Engineer: An arginine on a loop marks this site on the target, a response regulator receiver domain-containing protein from an unclassified Sphingobium. The binder is a nanobody, and numbering runs sequentially along each chain.

Target: MSLVQTAPVAHILIVEDECLIRMLAADIAAEQGYAVLEAGNSDEALNLLDQHPGIDLIFTDIDMPGRCDGLALAKRVRHLWPSMHIVITSGKVRPSEEDLPAGSLFLPKPYRPEELAGAFTHALQ

Starting nanobody: QVQLQESGGGLVQAGGSLRLSCAASGRTFTIATAGWFRQAPGKEREFVATINLVLGSTYYTDSVKGRFTISRDNAKNTVYLQMNSLKPDDTAVYYCAATRTVAAEFTDPEEYSYWGQGTQVTVSS

Structure prediction before any mutation:
């Protein structure tokens, strides 16, 4: 009798304030087989991270309005969850090396579905 | 965070071949794009080749197309530049460069955050 075992599903938190962009990213991640959580702002993202210690990767837009910009979120996540995988996206000026948290990838907007999918695979290695 | 070390340079006769290596250490999983640049005496640093490490696509300056090949070995965290049919005009210090940004055609040195020390390639006539 042959037993089939599946690998644990990686969990990705997608942080994006624009609903359609967030839904597209979530669909891409789900089609790759990831478990997906979504946040529309930094406060929601931090709450989800506290509630779900199994999150493996955060994908965050840094062009978000509000009290704490997305770079501030990413830096706080690196500080509070040192092993978190971080992928950052922006449609504006590319952040400098000093702006990006240690160990993060940057994916410029606009990105193609295969670029996002590849970034998840690359970051999670 | 990431250190790059070139090797493989040297003196070679015109028409010969060399293979340059760029070994990466540190948080190498964060490198998304790598490239080779060169600088001849009295000239500005110029683009040679780049590789998108997320998708595997490559891009070359016109003067090296068909003669040079950029490639990677992810298991060794190493990027290579195979240089065939070398010409005296290829004489330069060759630099490996890398960035955390996912890109297909980064030709500007300012787009790269990590740099090696360089390796001398001298092509005699």
């Amino acid at each position: 009798m042959s037993l089939v075992q599946t690998a644990p599903v990686a969990h990705i938190l997608i942080v994006e304030d624009e609903c359609l962009i967030r839904m597209l990213a979530a669909d891409i991640a789900a089609e790759q087989g990831y478990a997906v959580l979504e946040a529309g702002n930094s406060d929601e993202a931090l709450n989800l991270l506290d509630q779900h210690p199994g999150i493996d990767l955060i994908f965050t837009d840094i062009d978000m309005p509000g009290r704490c910009d997305g770079l501030a979120l990413a830096k706080r996540v690196r500080h509070l969850w040192p092993s978190m995988h971080i992928v950052i996206t922006s449609g504006k000026v590319r952040p400098s090396e000093e702006d990006l948290p240690a160990g993060s990838l940057f994916l410029p907007k606009p990105y193609r579905p295969e670029e996002l999918a590849g970034a998840f695979t690359h970051a999670l290695q | 965070q990431v250190q790059l070390q070139e090797s493989g340079g040297g003196l070679v006769q015109a028409g010969g071949s060399l293979r340059l290596s760029c070994a990466a250490s540190g948080r190498t999983f964060t490198i998304a794009t790598a490239g080779w640049f060169r600088q001849a005496p009295g000239k500005e640093r110029e683009f040679v080749a780049t590789i998108n490490l997320v998708l595997g696509s490559t891009y070359y300056t016109d003067s090296v197309k068909g003669r040079f090949t950029i490639s990677r070995d992810n298991a060794k965290n190493t990027v290579y530049l195979q240089m065939n049919s070398l010409k005296p005009d290829d004489t330069a210090v060759y630099y490996c460069a890398a960035t955390r940004t996912v890109a297909a055609e980064f030709t500007d040195p300012e787009e790269y955050s990590y740099w090696g020390q360089g390796t001398q390639v001298t092509v005699s006539s």

Analyst: Every structure and binding effect here is computed, not measured.

Engineer: In the binder's CDR3, S113 touches and hydrogen-bonds to target E97. After S113->T, does binding go down?

Analyst: No, predicted binding stays level. Threonine retains a hydroxyl and both contacts, which probably explains the tie. The starting design remains the running best.

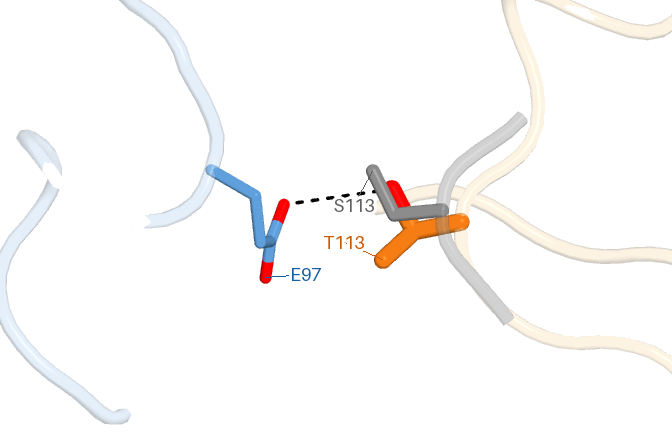
S113->T beside target E97, with the old side chain gray, the new one orange and target residues blue. The close-ups each come from a single predicted structure, whose polar contacts are dashed; the discussion ignores those that don't recur across predictions.

Engineer: Would you expect V102->I with A104->N in CDR3 to destabilise the complex? The valine touches target L107 and pairs backbones with target F106; the alanine has no lasting contact.

Analyst: No, the complex is likely stabilised, and both substitutions carry forward. Isoleucine keeps those contacts and reaches target A119, while asparagine grazes target E115. Fuller hydrophobic packing may help, though neither substitution is tested alone.

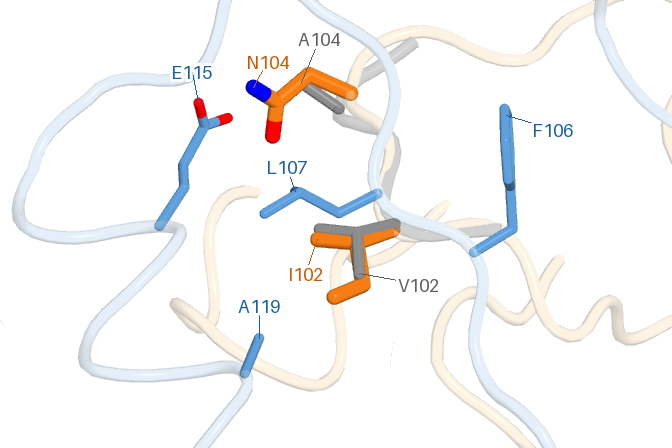
V102->I and A104->N with target F106, L107, E115 and A119.

Engineer: Would ordering L55->F with R100->Y give me a better binder? CDR2's L55 rests against target E114 and E115. CDR3's R100 forms a salt bridge with target E97 and hydrogen bonds to target E97, P101, S104 and F106.

Analyst: No, a far worse one is predicted. Phenylalanine adds contact with target G118. Tyrosine bonds to the target backbone at P95, E97 and F106, but loses the salt bridge and the bonds to P101 and S104. Breaking that network is a plausible cause, though phenylalanine may contribute.

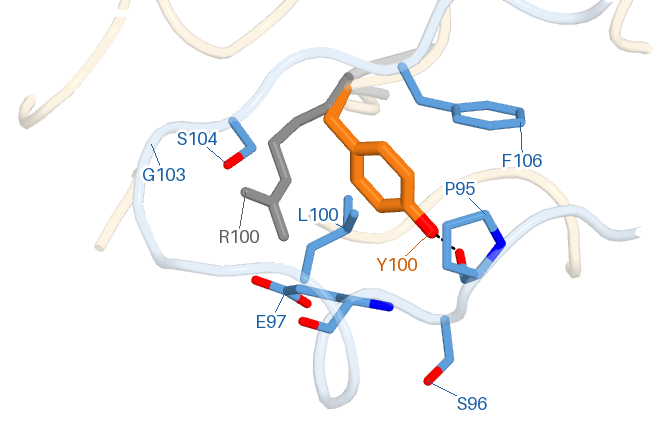
R100->Y among target P95, E97, L100, S104 and F106.

Engineer: Does binding drop after L53->G with S113->T? CDR2's L53 only brushes target H122, and the serine bonds to target E97.

Analyst: No, it is modelled as level, so neither is kept. Glycine still brushes H122, and threonine touches E97 without the hydrogen bond. Neither the leucine side chain nor that bond appears essential.

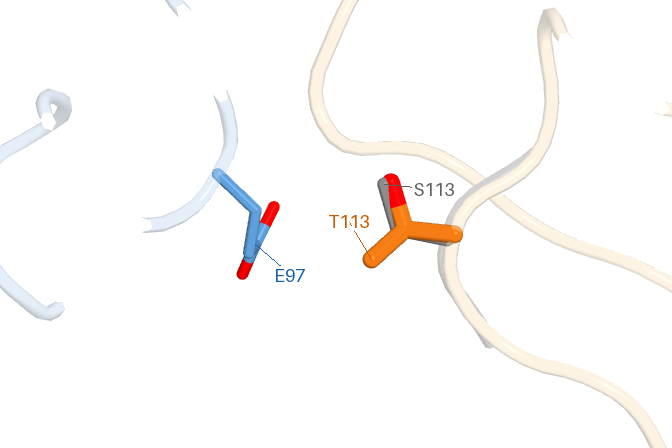
S113->T next to target E97.

Engineer: CDR1's F29 lies against target G103. Would F29->Y destabilise the complex?

Analyst: No, stability likely stays the same, and the running best stands. Tyrosine only skims target G103, L105, H122 and A123, so its added hydroxyl seems to find no useful partner.

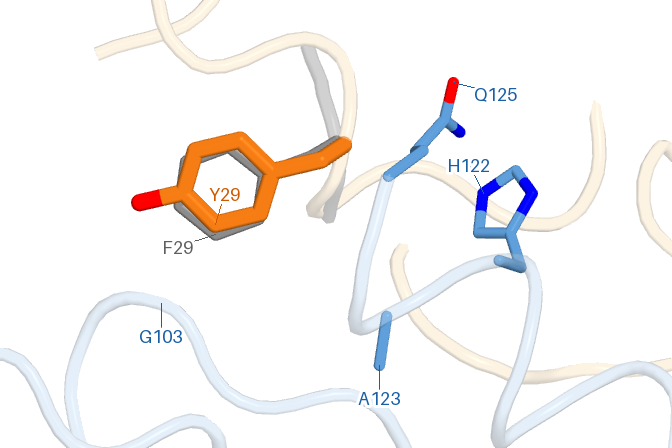
F29->Y near target G103, H122, A123 and Q125.

Engineer: Would L55->I with E111->K make a better binder? The leucine contacts target E114 and E115, while CDR3's E111 has a salt bridge and a backbone hydrogen bond with target R94.

Analyst: No, an equivalent one is expected, so neither carries forward. Isoleucine keeps the packing, lysine lets go of R94, and binder N104 gains a hydrogen bond to target E115. Gains and losses may cancel.

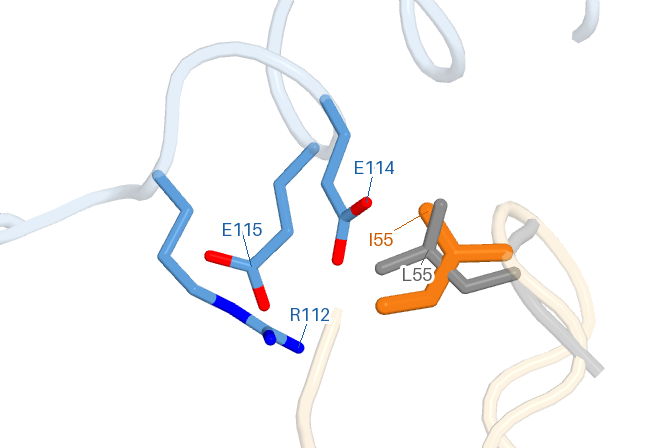
L55->I beside target R112, E114 and E115.

Engineer: After A32->V with T101->I, does binding go down? CDR1's A32 grazes target L105 and H122. CDR3's T101 hydrogen-bonds to target R94 and nestles against target R94, F106 and P108.

Analyst: Yes, predicted binding goes down. Valine sits more snugly on L105 and H122. Isoleucine keeps the packing but lacks the hydroxyl to bond R94, and binder E111 loses its salt bridge too. A looser hold on R94 may be responsible, but the substitutions aren't separated.

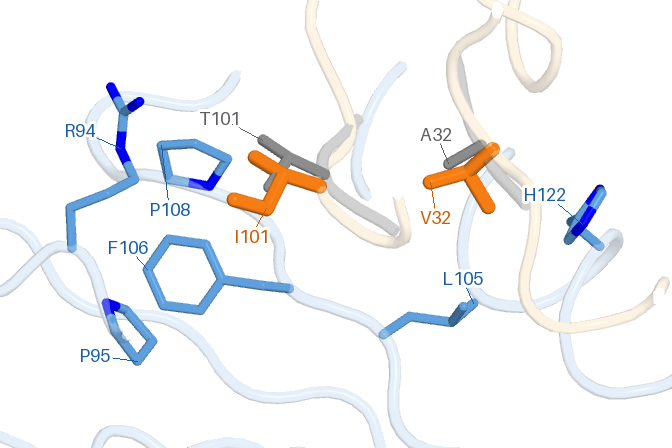
T101->I and A32->V with target R94, L105, F106, P108 and H122.

Engineer: Would you expect R27->S with F106->E to destabilise the complex? CDR1's R27 lightly contacts target A102 and G103, and the binder's own F106, in CDR3, leans on target R94.

Analyst: No, stability is likely unchanged, and neither is kept. Serine makes no lasting contact, while glutamate forms a salt bridge with R94. That charge pair may simply replace what the aromatic ring offers.

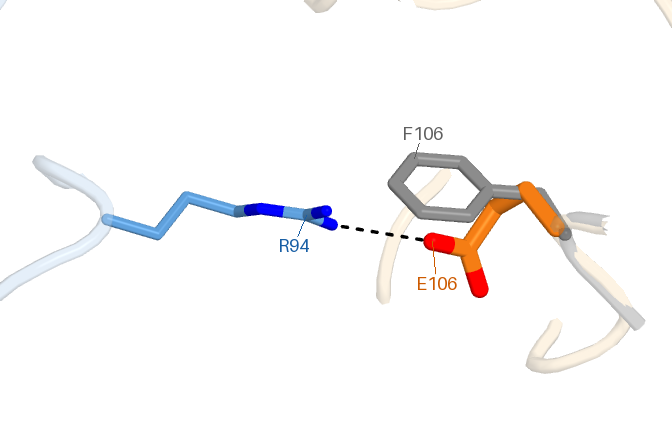
Binder F106->E beside target R94.

Engineer: Would ordering E111->D improve the binder? That glutamate holds target R94 through its salt bridge and backbone bond.

Analyst: Yes, a better binder is predicted, and it becomes the running best. Aspartate keeps both interactions, and binder S113 regains packing against target E97. The shorter acid might hold the charge pair with less flexibility, but the contacts hardly explain the gain.

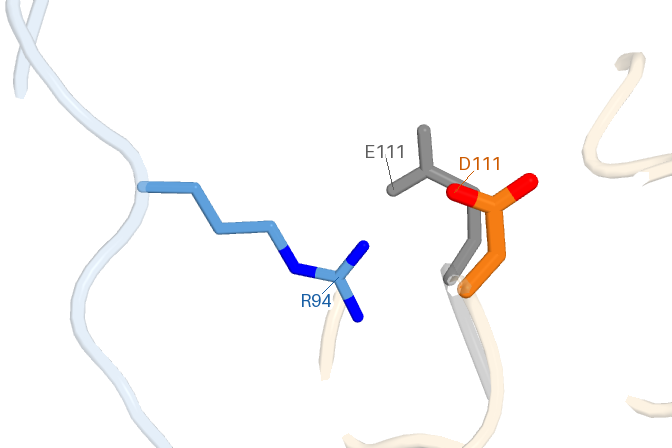
E111->D beside target R94.

Engineer: Does binding fall with F29->S and T101->Y? The phenylalanine touches target G103; the threonine bonds to target R94 and touches target F106 and P108.

Analyst: Yes, it is computed to fall. Serine only skims target L105, H122 and Q125. Tyrosine reaches target L100 and P95 but gives up P108 and the R94 hydrogen bond. Binder T99 and D111 also lose hydrogen bonds to R94, so the ring may disrupt this polar cluster, though serine could share the blame.

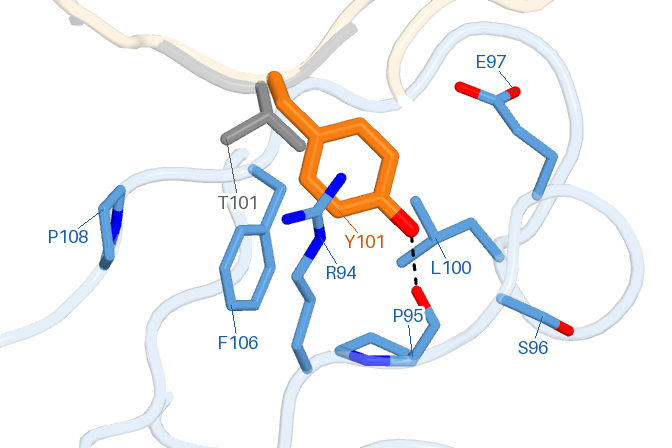
T101->Y among target R94, P95, L100, F106 and P108.

Engineer: Would V54->Q with T99->R destabilise the complex? CDR2's V54 sits against target G118 and H122, and CDR3's T99 hydrogen-bonds to target R94.

Analyst: Yes, it is likely destabilised severely. This variant has no reliable placement on the target, so its contacts are unknown. Glutamine might fit poorly against the helix, or arginine might repel R94, but both are conjecture.

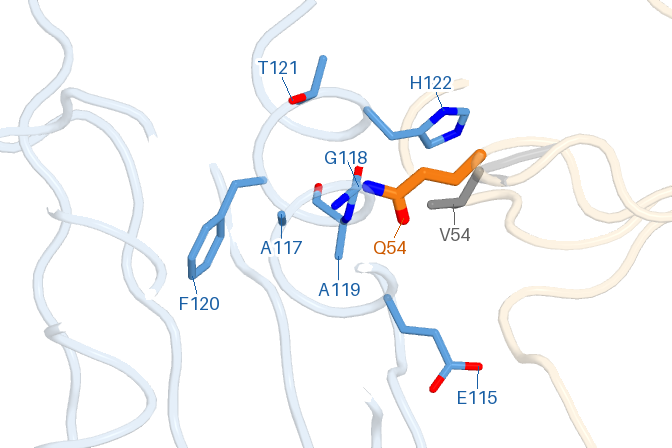
V54->Q, overlaid on the earlier design's pose, near target G118, A119 and H122.

Engineer: Would F29->N with A32->G give me a better binder? The phenylalanine rests on target G103, and the alanine brushes target L105 and H122.

Analyst: Yes, the predictions favor it, and both join the running best. Asparagine hydrogen-bonds to the backbone of target A123, while glycine grazes L105. Binder Q1 and R27 gain bonds to the target backbone at G103 and A102, respectively. CDR1 may settle more closely, though the credit belongs to the pair.

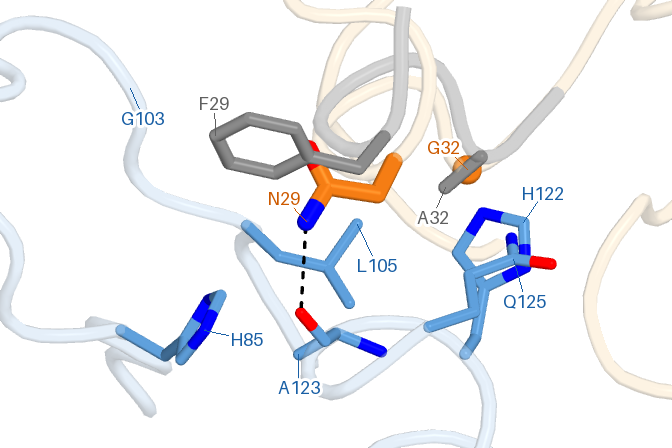
F29->N and A32->G with target G103, L105, H122 and A123.

Engineer: CDR1's T30 lies against target G103. After T30->S, does binding go down?

Analyst: No, predicted binding holds level, and threonine stays. Serine keeps that contact, suggesting the methyl group matters little.

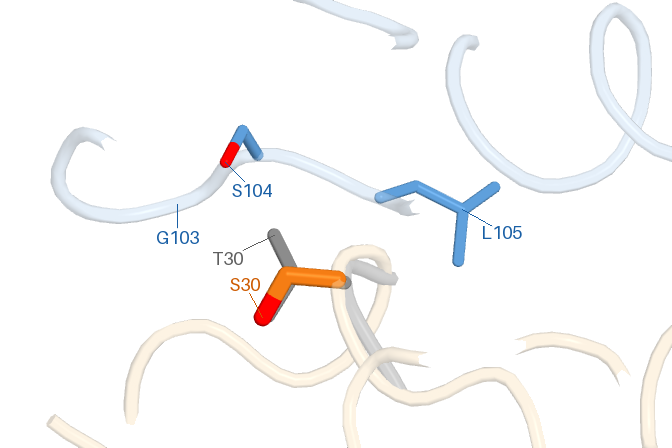
T30->S beside target G103, S104 and L105.

Engineer: Would you expect R27->T with L55->R to destabilise the complex? Binder R27 now touches target A102 and G103 and bonds to A102's backbone, close to target R78. The leucine contacts target E114 and E115.

Analyst: Yes, a large destabilisation is predicted. The new arginine forms salt bridges with both glutamates but approaches the positive target R112. Threonine has no steady contact, and binder Q1 loses its hold on A102 and G103. Repulsion, lost loop contacts or both may outweigh the new bridges.

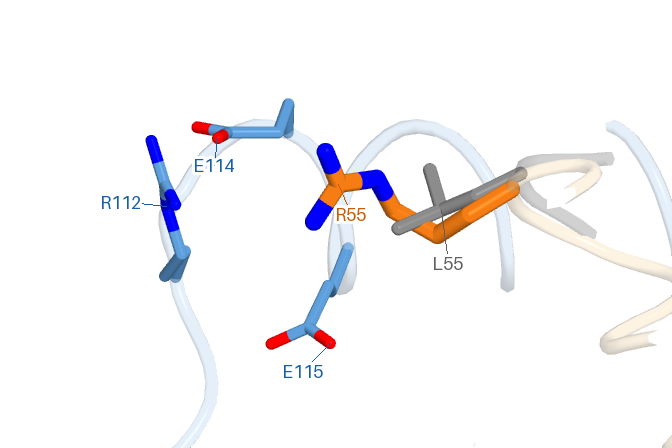
L55->R among target R112, E114 and E115.

Engineer: Would ordering T30->R with T99->V give me a better binder? The first threonine touches target G103, and the second bonds to target R94.

Analyst: No, a worse one is expected. Arginine bonds to target H85 and the G103 backbone, but sits near the like charge of target R78. Valine cannot replace the hydroxyl's bond to R94, and binder Q1 and R27 lose their bonds to the target backbone. Either substitution could be responsible.

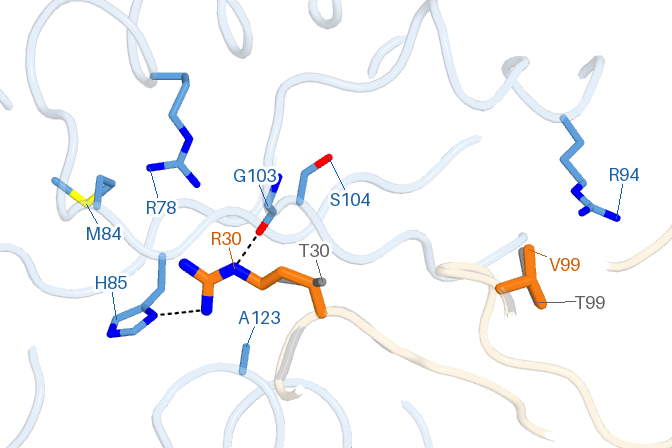
T30->R and T99->V with target R78, H85, R94 and G103.

Engineer: Which design comes out best overall?

Analyst: The one carrying F29->N, A32->G, V102->I, A104->N and E111->D, predicted to bind far better than the start: QVQLQESGGGLVQAGGSLRLSCAASGRTNTIGTAGWFRQAPGKEREFVATINLVLGSTYYTDSVKGRFTISRDNAKNTVYLQMNSLKPDDTAVYYCAATRTIANEFTDPEDYSYWGQGTQVTVSS

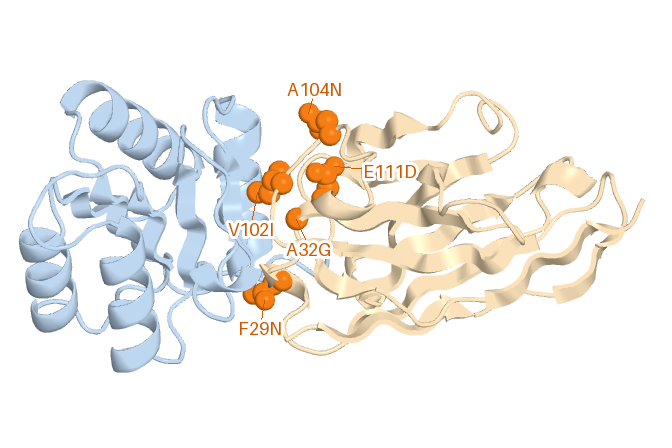
The final complex, with the target pale blue, the binder pale orange and side chains that differ from the start as orange spheres.

Engineer: What does this target want from a binder?

Analyst: The predictions favor a CDR3 that pairs backbones with target F106, with arginine at 100 engaging target E97 and the following loop, and isoleucine at 102 covering target L105, L107 and A119. Around target R94, they favor small hydroxyl side chains at binder 99 and 101, and aspartate at 111.

In CDR1, they favor asparagine at 29 together with glycine at 32, with binder Q1 and R27 bonding to the target's loop backbone. In CDR2, aliphatic residues at 54 and 55 suit the target helix. Binder positions 30 and 113 accept serine or threonine.

The modelled losses all come from paired substitutions, so the warnings are tentative: avoid replacing binder R100, swapping the threonines beside target R94 for nonpolar or bulky residues, or adding arginine near target R78, R94 or R112.